# Mutating a minibinder against a putative DJ-1 family protein

The target was a putative DJ-1 family protein from a eukaryote.

Target sequence: MVKVLVLIAPGFEPVEAITPIDFLRRAGAEVTTAAVGHNELNIKSAHDITMKCDVKFESVHTQLYDAIVCPGGMPGTKNLAKDAHVLEALKAHNDAGKVVAAICAAPGFVLAEAAQLLKGKNACGYPGSDAKITENGGNKLEDPVVIDGNIVTSRGPGTASKFALALIGKLFGDEKANEIGSGTLVL

Starting binder sequence: GRKPFAELSPASQVTDRKLLAELAVAEEPFRAIMAELMEVGREYSRVENSPGAKSPAGKKRLAELYLELRPYYAKLEPAIERIDRVDAKIDANQ

Predicted starting complex, target first:
Amino acid sequence: MVKVLVLIAPGFEPVEAITPIDFLRRAGAEVTTAAVGHNELNIKSAHDITMKCDVKFESVHTQLYDAIVCPGGMPGTKNLAKDAHVLEALKAHNDAGKVVAAICAAPGFVLAEAAQLLKGKNACGYPGSDAKITENGGNKLEDPVVIDGNIVTSRGPGTASKFALALIGKLFGDEKANEIGSGTLVL
Amino acid sequence: GRKPFAELSPASQVTDRKLLAELAVAEEPFRAIMAELMEVGREYSRVENSPGAKSPAGKKRLAELYLELRPYYAKLEPAIERIDRVDAKIDANQ
């Protein structure tokens, strides 16, 4: 069973969070949504949508998944970047060769700056915030999705479906990604 | 997590109402900055996806918009910190 952890902090971008949750579950992944901050399961998005998460992040923060996913959004991105347990989990997944994924402002603020995981890596992010990729030793690209080994990055809500399909491709292979992409009418 | 309003003491209920009003005020500059950032981001995306994006004029315009986007992220930092301080007062009012 492929296990995916999606981090949900106050002010998260709802399209960027829900799209990979939905698509990965269609592909057969066991997706856990983990509430970061405020010690509660109900997390309000940047656009006033409230999600009830599966678990509190503090109850699972040392567990290793096949993928760990950082949605963007403001202040959601900053709330991930400031959380020491989030940074430790990201580093642990990266060290274990697990998929580490981020979208929008999260590649720059969370992966590159806070966690220092993008040195020498190709990555992309939301225009402007992606300056942090270059500033912290990464190679900034403008592709809608960038895969470099275990690192998967994407640019914003408009690329969230491609981001999710790239995650499926990485975790289940291209045939499954094409199946889900066709079935959801993205492809 | 935070207690429901009805479970707070009467004194904490008065304080909670005051802090929620303070939070709404603290959120105003953040929302204004985000609205401007999103507008510039929309224009960046429009130019990036246009037929002329890779021309010298398109590249120049994208560079200008990129430089315009960057300072908004710096402006967000103190606005988020202000919100965080009010949130901390609300949490302490448990």

All structures and mutation effects described here were computed by a predictive model, not measured.

## 1. F30H + Y66I + I80L

The starting design served as the first template. Its F30, in helix 1, lay against target M74 and P75, and I80, in helix 2, against target P75 and K78. Binder Y66, also in helix 2, covered target P127, G128 and D130, with hydrogen bonds to D130, K140 and the A131 backbone.

The mutant ranked far worse and was dropped. It could not be placed reliably on the target, so there were no new contacts to interpret. Disturbing aromatic contacts on both helices at once may have cost too much.

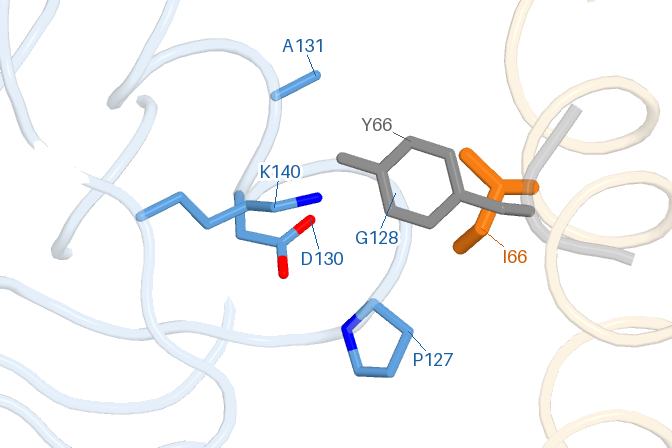
Y66I beside target P127, G128, D130 and K140, with the old side chain gray, the new one orange and target residues blue. Only one of the repeated predictions is pictured each time, with dashes for its possible hydrogen bonds; the description keeps to bonds found in a majority of the models.

## 2. Y73T + D84A + D91H

Along binder helix 2, Y73 nestled among target M74, F109, G128 and S129, D84 formed a salt bridge with target K82, and D91 grazed target H38.

These mutations were predicted to be deleterious. Binder H91 made fuller contact with H38, but T73 reached only F109 and S129, and A84 lost the salt bridge. Threonine was probably too short to replace the ring, though the missing charge pair could also have mattered.

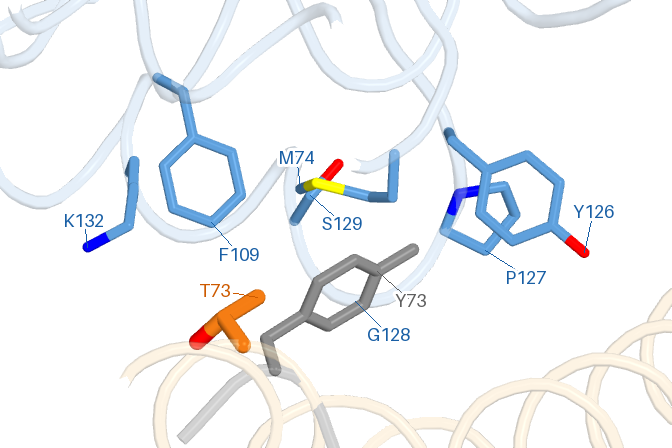
Y73T among target M74, F109, G128 and S129.

## 3. Y66F + L69M + L76I

Binder Y66 hydrogen-bonded to target D130, A131 and K140. Further along helix 2, L69 rested on target P127 and L76 brushed target M74.

Predicted affinity fell sharply. Binder M69 kept P127 and I76 settled against M74, but F66 touched only target G128 and A131, with no hydrogen bonds, and binder R70 lost G128. Keeping a bulky ring at 66 without its polar interactions was a plausible cause.

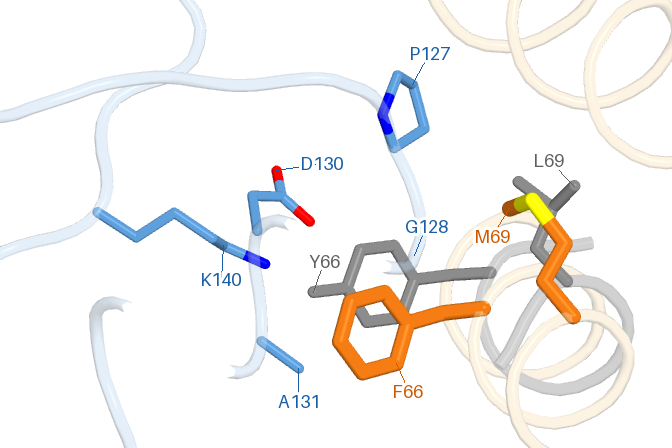
Y66F and L69M near target P127, G128, D130, A131 and K140.

## 4. G1K + R2Q + I80L

In the binder's N-terminal loop, G1 shared a backbone hydrogen bond with target N39, and R2 skimmed target H38 and E40. Binder I80 sat on target P75 and K78.

The set was predicted to be neutral, leaving the template unchanged. Neither K1 nor Q2 held a steady contact, while L80 kept its partners and added target M74. Leucine seemed tolerable at 80, which pointed toward the other mutations as the trouble in mutant 1.

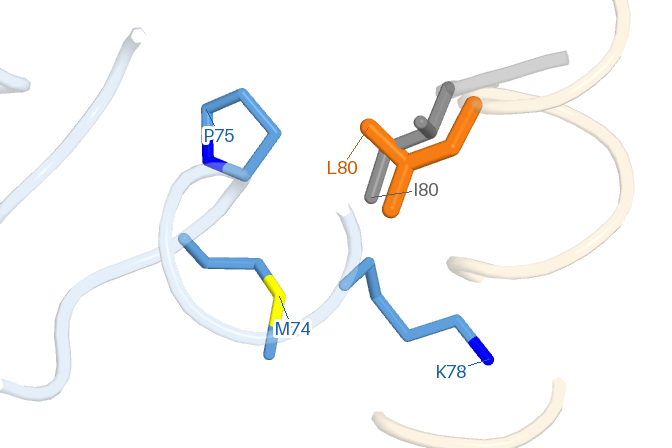
I80L with target M74, P75 and K78.

## 5. R2L + F30L + E48Y

Binder R2 lay at the fringe of target H38 and E40, and F30 covered target M74 and P75. In helix 1, E48 paired with target R155 while sitting near the like-charged target E142.

This combination was predicted to be strongly deleterious, and no dependable binding arrangement emerged. Any relief of repulsion from E142 was presumably outweighed by losing the salt bridge, the ring at 30, or both.

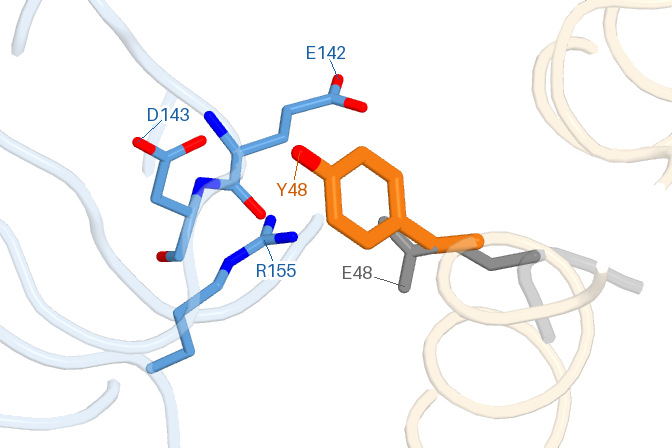
E48Y near target E142, D143 and R155.

## 6. Y44F + L76A + D84L

Y44, in binder helix 1, leaned on target P127. Binder L76 lightly touched target M74, and D84 was paired with target K82.

The mutant ranked below the template. F44 still met P127, but A76 had no lasting contact, and L84 lay against K82 without complementing its charge. As in mutant 2, a decline accompanied removal of the aspartate, suggesting that its salt bridge was useful.

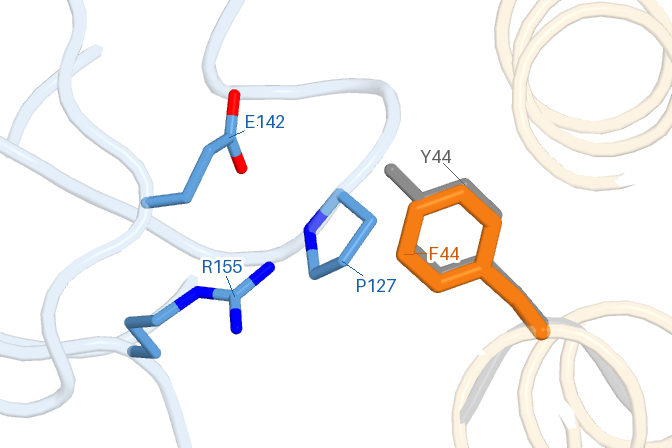
Y44F with target P127, E142 and R155.

## 7. Y66S + R70K + Y73F

All three binder residues faced target G128 from helix 2. Y66 also made its hydrogen bonds, R70 touched target A131 and formed a salt bridge with target E135, and Y73 contacted target M74, F109 and S129.

Predicted affinity rose, and this mutant became the template. S66 hydrogen-bonded to the G128 backbone, K70 retained A131 and E135, and F73 added target Y126. Elsewhere, binder Y44 gained a hydrogen bond to target R155 and binder E77 pressed against target K78 and F109, although binder M34 lost M74.

A small polar residue at 66 may have let the helix seat better while supplying a hydrogen bond that isoleucine and phenylalanine could not. Dropping the hydroxyl at 73 may also have suited its largely nonpolar surroundings. The individual contributions could not be separated.

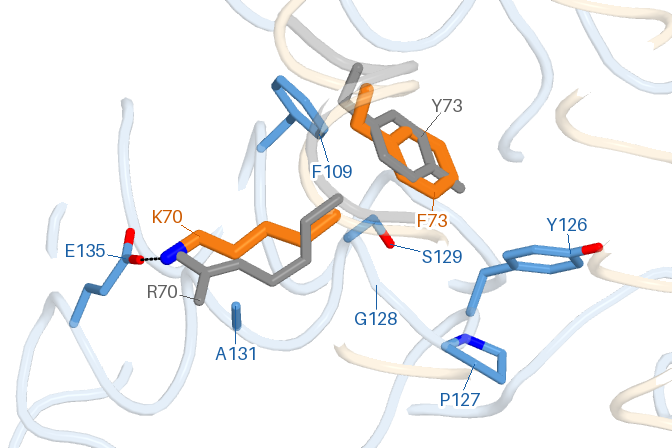
Y73F and R70K with target F109, Y126, G128, A131 and E135.

## 8. L37M + G41K + D87Q

In the new template, helix 1 residues L37 and G41 only just reached target Y126, and binder D87 had no steady partner.

The result was a worse ranking. K41 lay against Y126, but M37 made no stable contact and binder F73 lost target M74. A long side chain in place of glycine may have nudged the helices out of position.

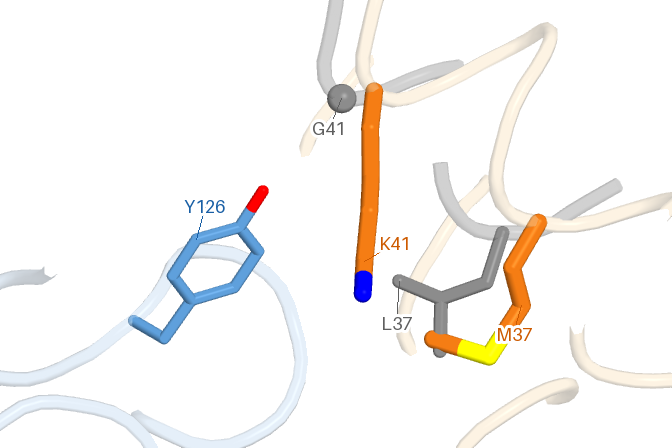
G41K and L37M beside target Y126.

## 9. G1S + L20Q + S45G

Binder G1 made its backbone hydrogen bond to target N39. L20 and S45, both in helix 1, had no consistent contact with the target.

Together the mutations were predicted to be beneficial, and all were carried into the next template. S1 now rested against target E40, while Q20 and G45 still lacked steady partners. That small exchange of contacts did not readily explain the gain.

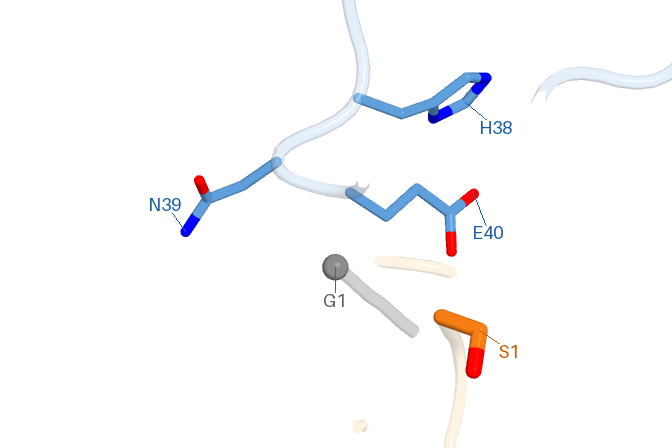
G1S near target H38, N39 and E40.

## 10. S1M + F30K + E77Q

Binder S1 touched target E40, and F30 covered target M74 and P75. In helix 2, E77 formed a salt bridge with target K78 and lay on target F109, close to the like-charged target E113.

Predicted affinity fell. M1 and K30 kept only glancing contacts, Q77 touched K78 without a salt bridge, and binder F73 lost M74. Lysine was probably a poor match for the nonpolar methionine and proline, and neutralizing 77 may have added to the cost.

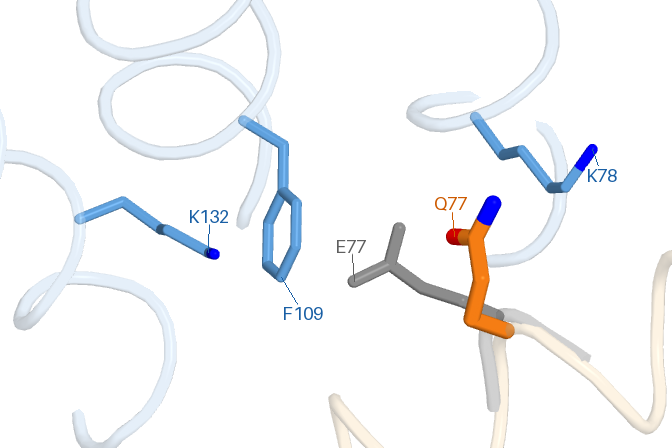
E77Q with target K78, F109 and K132.

## 11. S1G + L37F + K70R

In the template, S1 met target E40 and L37 grazed target Y126. Binder K70 lay across target G128 and A131 and paired with target E135.

This mutant ranked worse. R70 reproduced the lysine's contacts, and G1 brushed target N39 and E40. F37 gained a hold on Y126, but binder F73 lost that same residue, and binder E77 left target F109 and E113. As in mutant 8, added bulk near Y126 seemed to come at the expense of F73.

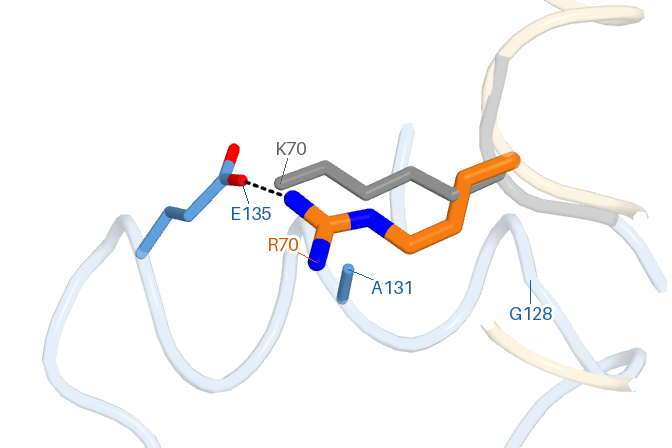
K70R beside target G128, A131 and E135.

## 12. S1V + S66A + F73D

Binder S1 contacted target E40, S66 hydrogen-bonded to the target G128 backbone, and F73 sat among target M74, F109, Y126, G128 and S129.

A steep fall in predicted affinity followed, and the binder's placement became uncertain. The likeliest reason was the cost of burying a carboxylate among nonpolar side chains, although alanine also removed the hydroxyl at 66.

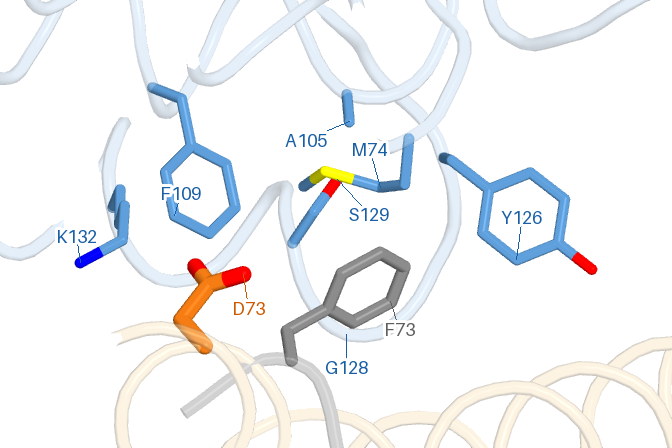
F73D, laid onto the template's pose, among target M74, F109, Y126, G128 and S129.

## 13. G41A + F73Y + D91K

Binder G41 and D91 made marginal contact with target Y126 and H38, respectively. Binder F73 occupied the patch formed by target M74, F109 and Y126.

The mutant ranked far below the template. A41 now touched Y126 while Y73 no longer did, and K91 stayed marginal. Binder E77 lost F109, and binder E48 came near the negative charge of target E142. The restored hydroxyl, the added methyl at 41, or both may have shifted the fit.

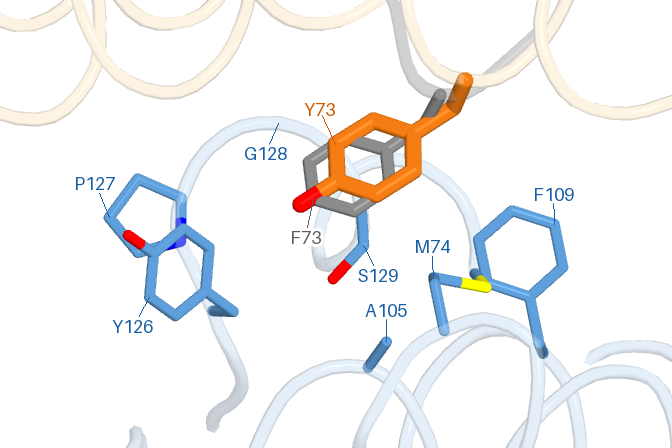
F73Y with target M74, F109, Y126, G128 and S129.

## 14. R2F + E81L + D84V

Binder R2 skimmed target H38 and E40, E81 in helix 2 had no regular partner, and D84 held its salt bridge to target K82.

The changes were predicted to be highly deleterious. F2 lay against E40, L81 remained unengaged, and V84 scarcely reached target N79 and K82. The lost salt bridge was again a suspect, though contacts alone did not account for so large a drop.

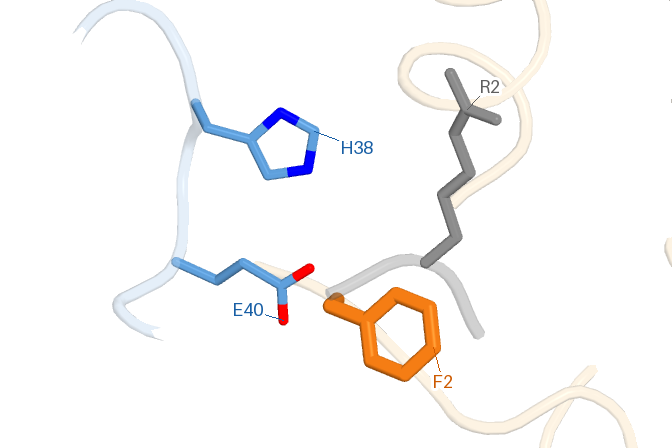
R2F near target H38 and E40.

## 15. L69N + F73I + D84Y

On binder helix 2, L69 covered target P127, F73 filled the site around target M74, F109 and Y126, and D84 paired with target K82.

Predicted affinity dropped steeply, with no trustworthy model of the complex. Isoleucine is hydrophobic but lacks a ring's broad face, so it may have filled the site poorly. The polar residue at 69 and the missing charge at 84 were also possible causes.

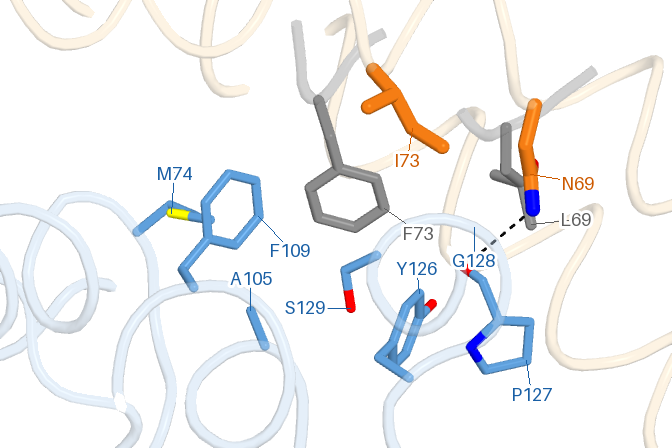
F73I and L69N with target M74, F109, Y126 and P127.

## 16. F30R + L69Y + D91N

Binder F30 rested on target M74 and P75, L69 rested on target P127, and D91 brushed target H38.

This mutant ranked much worse, and its position on the target was unresolved. Arginine would have brought charge to a nonpolar patch, and tyrosine may have been too large beside P127.

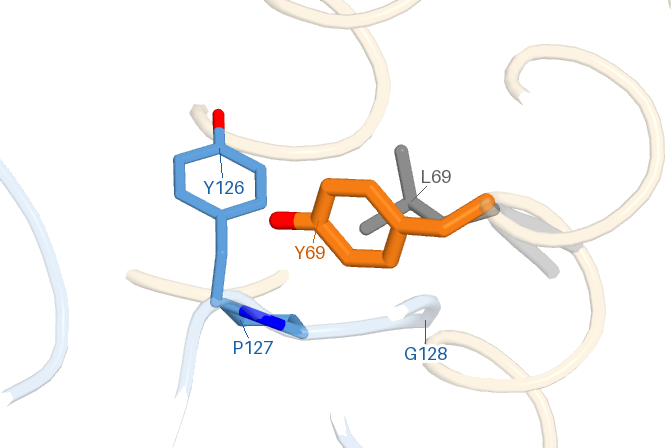
L69Y beside target Y126, P127 and G128.

## 17. S1G + F5M + V14A

Binder S1 lay against target E40. Neither F5, in the N-terminal loop, nor V14, in helix 1, engaged the target consistently.

Predicted affinity was essentially unchanged, and the template was kept. G1 recovered the backbone hydrogen bond to target N39, while M5 and A14 found no steady partners. Serine at position 1 therefore seemed dispensable, so it may not have driven the gain in mutant 9.

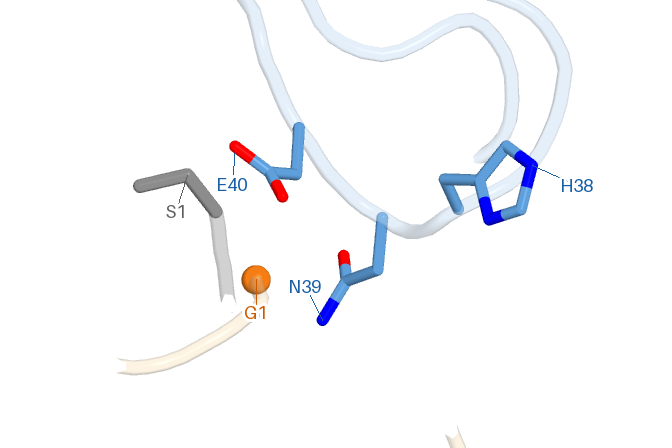
S1G near target H38, N39 and E40.

## The best design and what the predictions favored

Mutant 9 was the best design overall, carrying G1S + L20Q + S45G + Y66S + R70K + Y73F. It ranked far better than the start, and its interface was predicted with confidence.

Final binder sequence: SRKPFAELSPASQVTDRKLQAELAVAEEPFRAIMAELMEVGREYGRVENSPGAKSPAGKKRLAELSLELKPYFAKLEPAIERIDRVDAKIDANQ

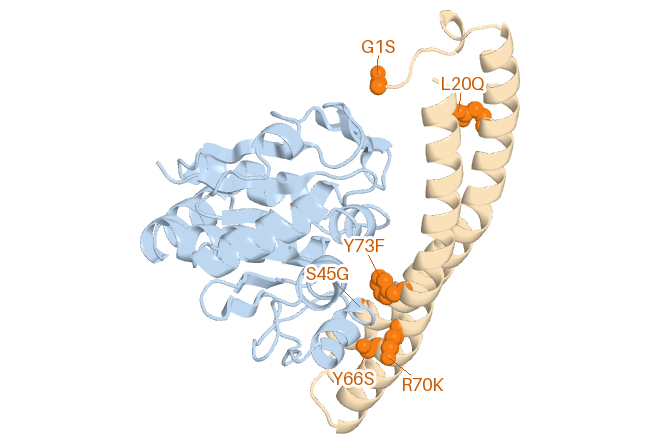
The final complex, with the target pale blue, the binder pale orange and side chains that differ from the start as orange spheres.

Because mutations always came in groups, the preferences at single positions remained inferences. The predictions favored a hydrophobic center, with binder F73 among target M74, F109 and Y126, and binder F30 over target M74 and P75. Aliphatic binder residues flanked it: L69 on target P127, L76 on target M74, and isoleucine or leucine at 80 on target P75 and K78.

Around that center, they favored a small hydrogen-bonding serine at binder position 66, facing the target G128 backbone, and binder Y44 reaching target P127 and R155. Complementary charges completed the interface, with binder E48, K70, E77 and D84 pairing with target R155, E135, K78 and K82, respectively.

The predictions argued against charged or smaller residues at 30 and 73, nonpolar residues at 66, extra bulk at 37 or 41, and removal of the acidic salt-bridge partners. New contacts were repeatedly accompanied by a worse ranking when F73 lost part of its own packing.